# Mutational analysis of a nanobody designed against a Methanocella rhodanese-like protein

The target is a predicted rhodanese-like protein (thiosulfate sulfurtransferase family) from Methanocella.

Target sequence, possibly a single domain: MQELQVRRMSIEELKKRMKLEKPFILADARDIDSYDSSHIPGAIPIPVDEVDQLAEGYDRDMDIITYCSSYECTASTAAAKAFLKKGFRNVWDYKGGLQEWQEQGNPLESNK

Starting nanobody, numbered sequentially along the chain: EVQLVESGGGLVQAGGSLRLSCVASGITKYLRNMAWYRQPPGNERDWVATIIKSFPSYADSVKGRFTVSRDNAKNTLYLQMNSLEPEDTATYYCWDFQRRIWGQGTLVTVSS

Predicted structure:
Amino acid sequence: MQELQVRRMSIEELKKRMKLEKPFILADARDIDSYDSSHIPGAIPIPVDEVDQLAEGYDRDMDIITYCSSYECTASTAAAKAFLKKGFRNVWDYKGGLQEWQEQGNPLESNK
Amino acid sequence: EVQLVESGGGLVQAGGSLRLSCVASGITKYLRNMAWYRQPPGNERDWVATIIKSFPSYADSVKGRFTVSRDNAKNTLYLQMNSLEPEDTATYYCWDFQRRIWGQGTLVTVSS
Repeated sequence: MQELQVRRMSIEELKKRMKLEKPFILADARDIDSYDSSHIPGAIPIPVDEVDQLAEGYDRDMDIITYCSSYECTASTAAAKAFLKKGFRNVWDYKGGLQEWQEQGNPLESNK
Repeated sequence: EVQLVESGGGLVQAGGSLRLSCVASGITKYLRNMAWYRQPPGNERDWVATIIKSFPSYADSVKGRFTVSRDNAKNTLYLQMNSLEPEDTATYYCWDFQRRIWGQGTLVTVSS
């Protein structure tokens, strides 16, 4: 069934990555309303069905990190696979998602 | 609410230059992840340039000729277009990745 393997990123690795100067895309794979209500700081809303459109606007060497609601949410893995199919070379799935981020007391952003 | 308004388009001869502006209003924080797209007459909207934080990237067709930049004090995104070619004729739009909003567009016509 699964033909693509997606590298995972821990919350500690994500935090380290956020401190670096090199740019990356933090992709929130949830629906737009959920993103607008609250999201990880700096995240861009990229629902799975929109990956193909947004991939056109990025260099294939851009680092992509996907997340969604929780470890059980499959949207982040699906989005990561979609980026890999479009030829992106540096893709990770932050499986802990928004739930883990919040449980550890980390800040959130909102478009509301 | 946040609104984006492009300006600076017009008629220019091949080899000339134009500087486009995209002014954001209603924003409570600095602009972040932004892009320029263009729509040639009778064609689909094509990606031109993206700026993530302070790091730009460009479509191959415009590399070396176009420069994207941002002035956060003025909430303004710029596109400096040099060595313009007739193939650059299009309506140019700015895009805010996080807010998912388009500007209304500014027409650039490059004559030979």

All structures and binding outcomes described here are computational estimates, and none has been measured.

## 1. F55I/F97L/R100N

The starting nanobody serves as the template. Its CDR2 residue Phe55 rests on target Glu21 and Pro23. In CDR3, Phe97 lies against target Ile44 and Tyr58, while Arg100 contacts target Ile32 and Pro45 and forms a salt bridge with Glu50.

The mutant scores far below the template and has no reliable predicted binding mode. Removing aromatic surface and a charge pair together probably costs too much, although the individual effects cannot be separated.

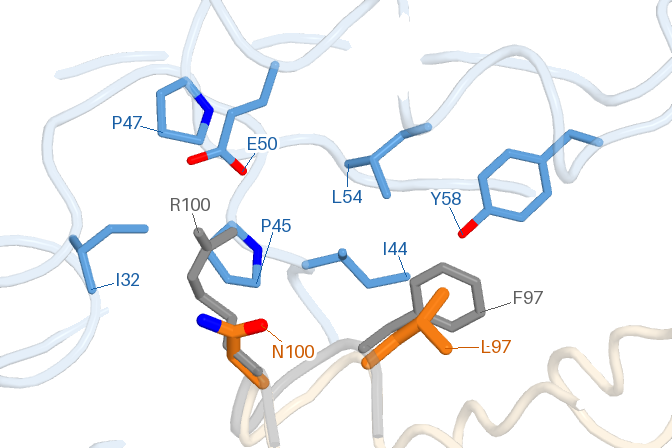
R100N and F97L overlaid on the template pose near target Ile44, Glu50 and Tyr58, with old side chains gray, new ones orange and target residues blue. Here and below, any dashes link polar atoms that lie close in one sampled model; the text counts only contacts that most of the models share.

## 2. F55H/Q98M/R100K

Alongside Phe55 and Arg100, this mutant alters CDR3 residue Gln98, which touches target Ile44, hydrogen-bonds to the backbone of target Ala43 and uses its own backbone to bond with target Asn111.

The calculation strongly disfavors the combination and yields no trustworthy complex. Lysine retains the positive charge but lacks arginine's flat guanidinium group, and methionine lacks glutamine's amide; either difference, or the smaller ring at 55, could contribute.

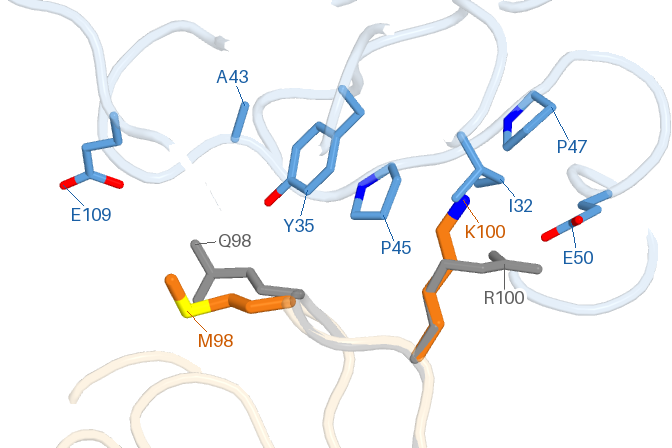
Q98M and R100K overlaid on the template pose near target Ala43, Pro45 and Glu50.

## 3. K29N/N33R/R100T

In CDR1, Lys29 has no persistent partner and Asn33 sits against target Ile44. Arg100 supplies the salt bridge to target Glu50.

By the model, this mutant is much less likely to bind, and its placement is uncertain. Arginine may be too long for position 33, while the short, neutral threonine cannot replace the charge at 100.

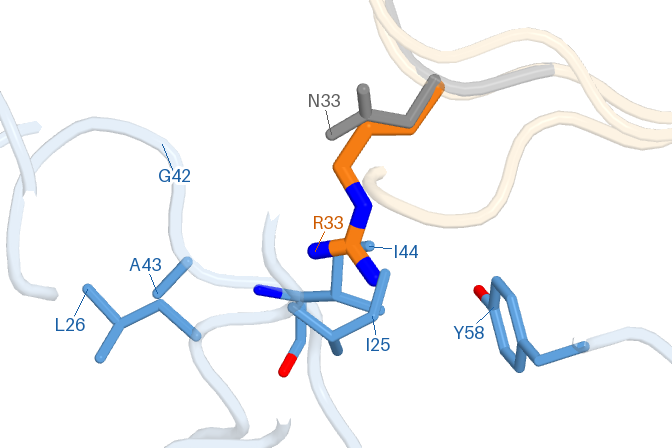
N33R overlaid on the template pose near target Ile25, Ile44 and Tyr58.

## 4. N33S/K53N/F55Q

Binder Asn33 contacts target Ile44. In CDR2, Lys53 only grazes target Met18 and Leu20, and Phe55 covers target Glu21 and Pro23.

These mutations are expected to hurt severely, and no dependable pose emerges. Each introduces a smaller polar side chain, plausibly leaving too little surface to cover the target's nonpolar residues.

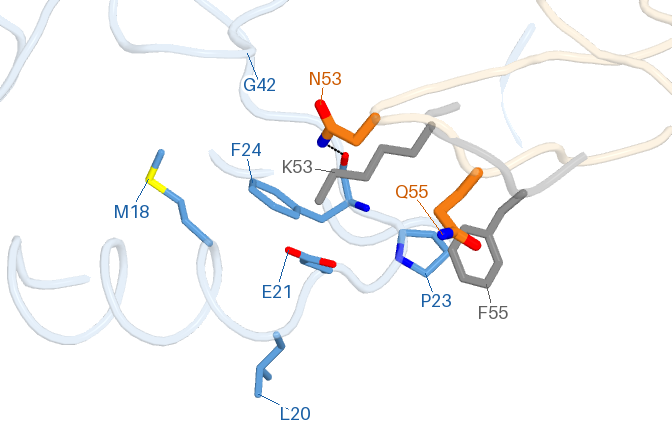
F55Q and K53N near target Met18, Leu20, Glu21 and Pro23.

## 5. R32H/F55Y/Q98S

CDR1 residue Arg32 forms a salt bridge with target Glu109. Phe55 meets target Glu21 and Pro23, and Gln98 engages target Ala43, Ile44 and Asn111.

The mutant scores below the template. His32 finds no stable partner, Tyr55 retains only target Pro23, and Ser98 merely brushes the surface around target Ile44. The retained aromatic ring may help preserve a recognizable pose, whereas serine seems too short to do glutamine's work.

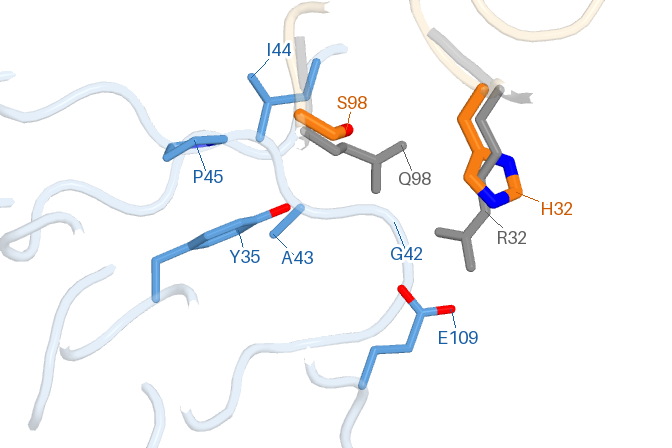
Q98S and R32H near target Ala43, Ile44 and Glu109.

## 6. I52Y/F97I/Q98L

CDR2 residue Ile52 lies against target Ile25. Phe97 and Gln98 share target Ile44, with the former also reaching target Tyr58 and the latter bonding to target Ala43 and Asn111.

Predicted binding falls far below that of the template, with no credible placement. Crowding by tyrosine, loss of the ring at 97 and loss of the amide at 98 are all possible causes.

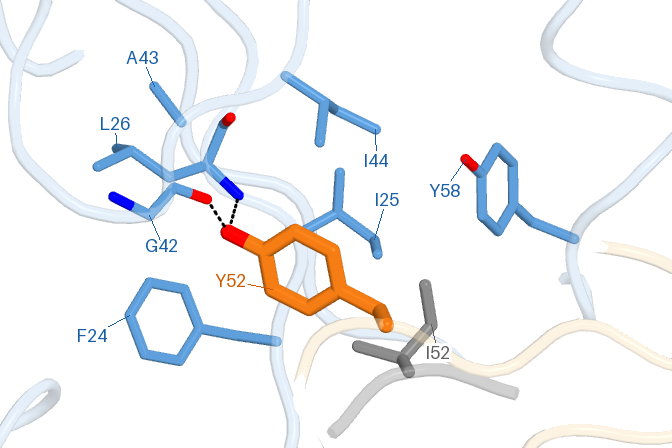
I52Y near target Phe24, Ile25, Ile44 and Tyr58.

## 7. F55L/R99F

Binder Phe55 contacts target Glu21 and Pro23, whereas CDR3 residue Arg99 only skims target Asn111.

The pair is heavily disfavored by the calculation, and its contacts cannot be assigned. Because leucine is still hydrophobic, the result hints that ring shape matters at 55, but the phenylalanine introduced at 99 could also be responsible.

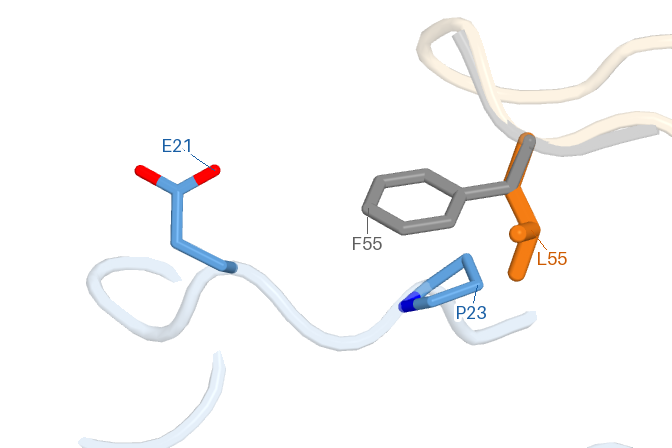
F55L overlaid on the template pose beside target Glu21 and Pro23.

## 8. R32H/T50D/F55L

CDR2 residue Thr50 hydrogen-bonds to the backbone of target Gly57. Arg32 pairs with target Glu109, and Phe55 lies over target Glu21 and Pro23.

The model makes binding far less likely and settles on no convincing orientation. Aspartate may be poorly tolerated beside a target segment that already carries Glu56 and Asp59, although the accompanying mutations confound this reading.

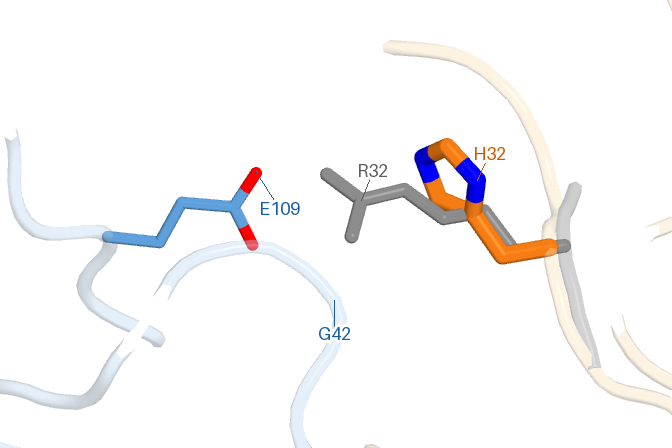
R32H overlaid on the template pose near target Gly42 and Glu109.

## 9. N33I/I52V/R100K

Binder Asn33 and Ile52 touch target Ile44 and Ile25, respectively, while Arg100 spans target Ile32, Pro45 and Glu50.

The mutant scores far below the template and cannot be placed reliably. As in mutant 2, keeping a positive charge at 100 does not protect the combination. The branched, nonpolar isoleucine may also fit badly at 33.

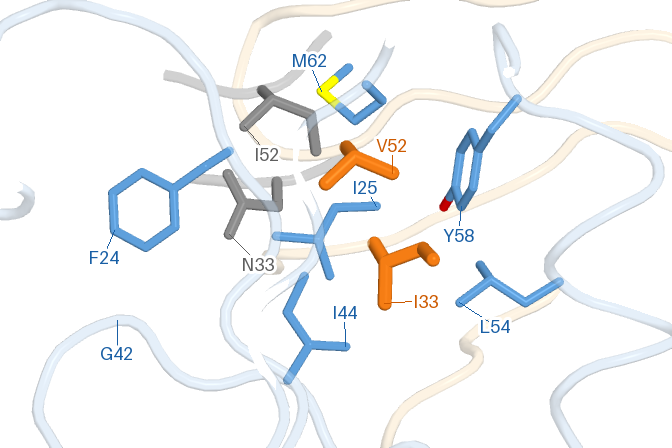
I52V and N33I near target Ile25, Ile44 and Tyr58.

## 10. K29I/P56G

Neither Lys29 in CDR1 nor Pro56 in CDR2 makes a lasting contact with the target.

The calculation favors this mutant, which becomes the template. The new residues also lack steady contacts, but the interface shifts elsewhere. Binder Lys53 now bonds to the backbone of target Leu20 and rests against target Glu21. Gln98 exchanges its hydrogen bond to target Ala43 for one to target Glu109, which loses its salt bridge with binder Arg32. Glycine's flexibility may let CDR2 settle differently, though neither mutation is tested alone.

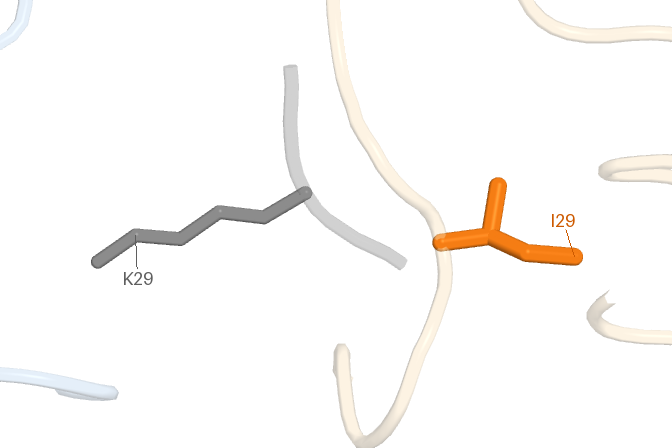
K29I, with the previous binder overlaid on the new pose and no target residue near enough to draw.

## 11. I52S/S54T/F97S

In the new template, Ile52 contacts target Pro23, Ile25 and Met62, and its CDR2 neighbor Ser54 hydrogen-bonds to target Glu21. Phe97 remains against target Ile44 and Tyr58.

The mutations are expected to hurt greatly, leaving no well-defined complex. Small polar serines probably cover these hydrophobic patches poorly; the effect of Thr54 is unresolved.

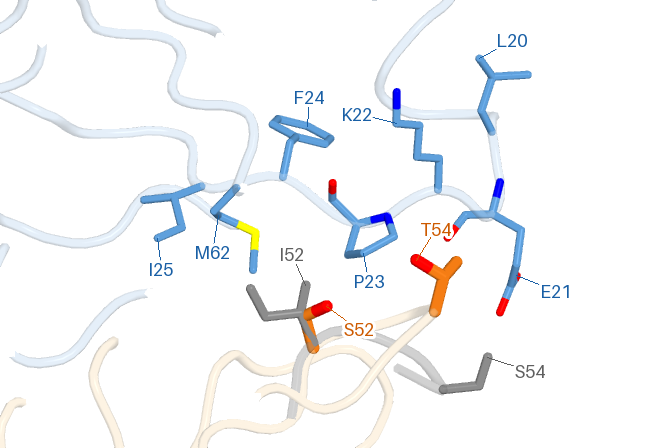
I52S and S54T overlaid on the template pose near target Glu21, Pro23, Ile25 and Met62.

## 12. N33E/F55L/R100L

Binder Asn33 now only brushes target Phe24, Ile25 and Ile44. Phe55 still meets target Glu21 and Pro23, and Arg100 supplements its earlier contacts with a hydrogen bond to the backbone of target Pro45.

This mutant is much less likely to bind, by the model, and its pose is unresolved. Likely liabilities include a carboxylate facing nonpolar residues, the missing ring at 55 and the loss of a charged partner for target Glu50.

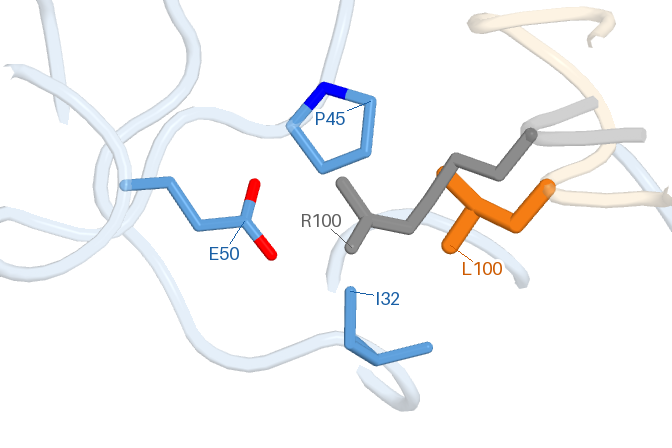
R100L near target Ile32, Pro45 and Glu50.

## 13. N33H

Here Asn33, with its glancing contacts to target Phe24, Ile25 and Ile44, is changed alone.

The mutant scores above the template and replaces it. His33 fits against target Ile25 and Ile44 and hydrogen-bonds to target Tyr58, although binder Lys53 no longer rests on target Glu21. Imidazole appears to suit this mixed site, offering a flat face to the isoleucines and a polar nitrogen to the tyrosine. The serine, arginine, isoleucine and glutamate tried in combinations all lack such a compact polar ring.

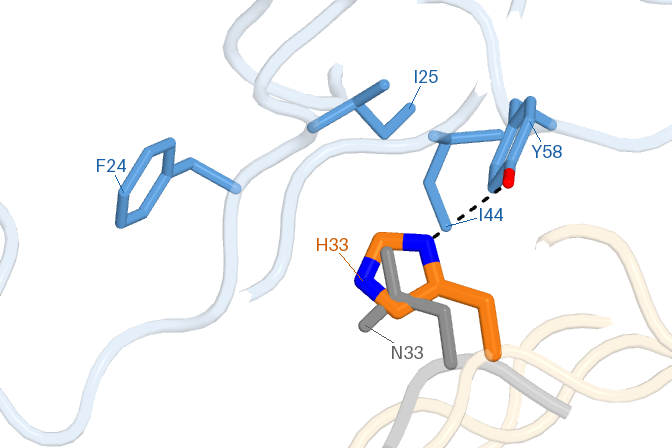
N33H among target Phe24, Ile25, Ile44 and Tyr58.

## 14. R99D

In this template, CDR3 residue Arg99 lies along target Asn111 and hydrogen-bonds to its backbone.

The charge reversal is disfavored by the calculation. Asp99 still forms a hydrogen bond with target Asn111 but loses the packing. Its shorter reach, or its negative charge near target Glu109, may account for the decline.

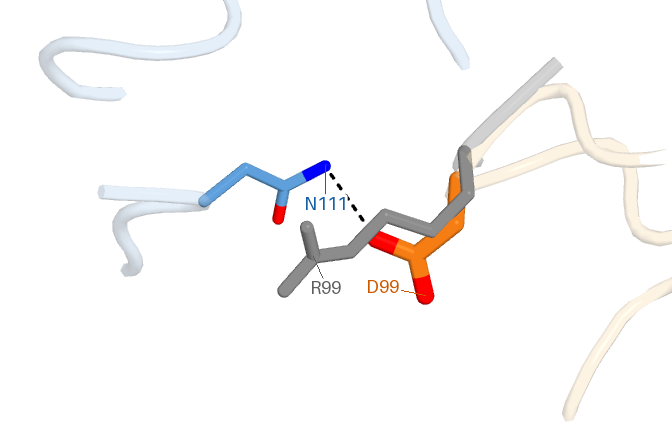
R99D beside target Asn111.

## 15. S57P/R100N

CDR2 residue Ser57 makes marginal contact with target Asp59, while Arg100 lies across target Ile32 and Pro45 and pairs with target Glu50.

The mutant scores far below the template, without a dependable pose. Asparagine has neither the reach nor the charge of arginine, which supports a major role for Arg100, but proline could independently distort CDR2.

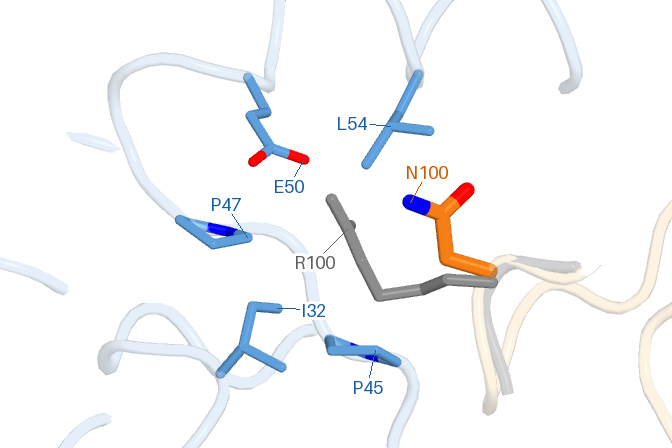
R100N overlaid on the template pose near target Ile32, Pro45 and Glu50.

## 16. I52V

Binder Ile52 now contacts target Pro23, Tyr58 and Met62, and valine shortens it by one carbon.

Predicted binding is essentially unchanged, and the template keeps isoleucine. Val52 reaches the same target residues, suggesting that a smaller branched hydrophobic side chain is sufficient here.

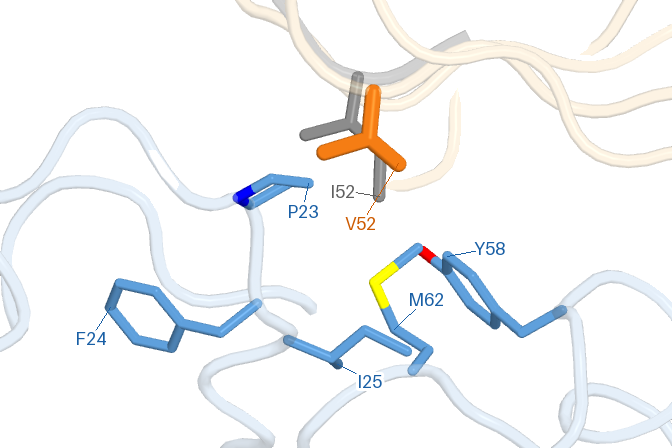
I52V near target Pro23, Tyr58 and Met62.

## 17. T50R/F97N

Binder Thr50 bonds to the backbone of target Gly57 and touches target Tyr58. Phe97 contacts both of these and target Ile44.

The calculation strongly disfavors the pair and gives no reliable complex. Arginine may crowd a close backbone contact, while asparagine probably cannot fill the space left by phenylalanine.

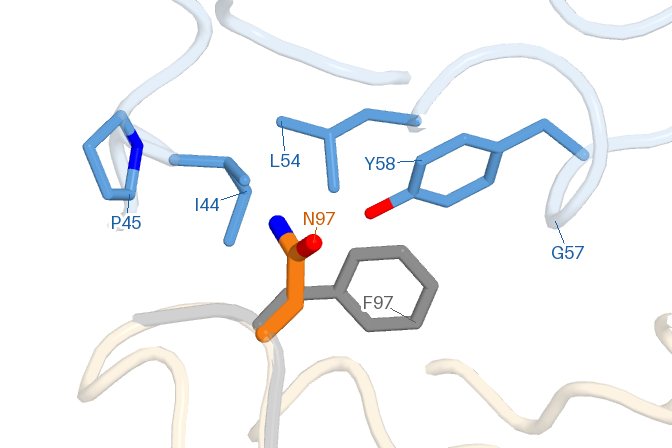
F97N overlaid on the template pose near target Ile44, Gly57 and Tyr58.

## 18. L31D/R32H/I52V

Neither Leu31 nor Arg32 in CDR1 has a steady target partner in this template. Ile52 sits against target Pro23, Tyr58 and Met62.

The combination is expected to help and becomes the template. Asp31 lies near the like-charged target Glu109, His32 has no lasting contact, and Val52 keeps only target Pro23. Binder Phe97 gains target Leu54, while target Asn111 loses its bond to the backbone of binder Gln98 and its packing with Arg99. These contacts do not readily explain the gain. The neutral result for I52V alone points tentatively to the CDR1 mutations or to a joint effect.

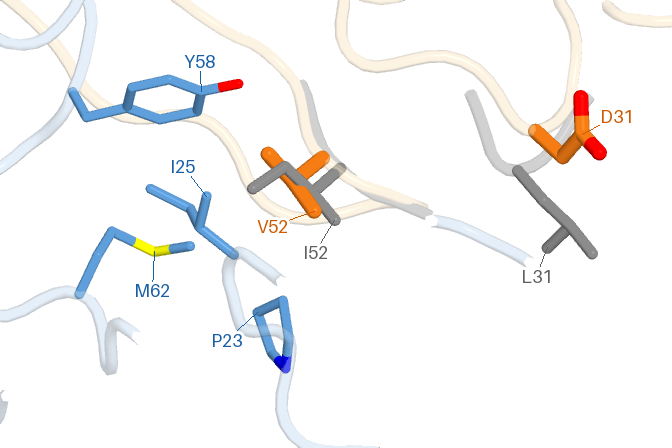
I52V and L31D, shown with target Pro23, Ile25, Tyr58 and Met62.

## The preferred design and the target's requirements

Mutant 18 is the best design overall. It carries K29I/L31D/R32H/N33H/I52V/P56G, scores far above the starting nanobody and has a confidently predicted interface.

Its sequence is: EVQLVESGGGLVQAGGSLRLSCVASGITIYDHHMAWYRQPPGNERDWVATIVKSFGSYADSVKGRFTVSRDNAKNTLYLQMNSLEPEDTATYYCWDFQRRIWGQGTLVTVSS

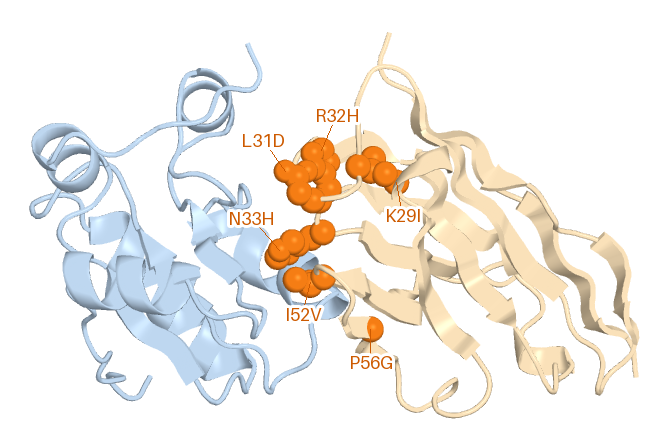
The whole final complex, with the target pale blue, the binder pale orange and side chains that differ from the start shown as orange spheres.

The predictions favor a binder that covers the target's hydrophobic patch around Ile25, Ile44 and Tyr58 with rings. Binder Phe97 provides nonpolar surface, and His33, the only mutation shown to help on its own, combines packing with a hydrogen bond. Beside them, target Pro23 appears best served by an aromatic residue at binder position 55 and by isoleucine or valine at 52.

Around this core, the favored designs keep Arg100 to lie across target Ile32 and Pro45 and pair with target Glu50, and Gln98 to reach target Ile44. The small hydroxyl-bearing Thr50 and the never-mutated framework residue Trp47 both bond to the backbone of target Gly57, while Lys53 bonds to that of target Glu21.

The predictions argue against aspartate at binder position 99 and, with less certainty because the evidence comes from combined mutations, against replacing Arg100, removing the rings at 55 or 97, shortening Gln98 or placing a charge at 50. They leave more freedom at loop positions with little direct contact, namely 29, 31, 32 and 56, where combined changes can improve modelled binding while the core is preserved.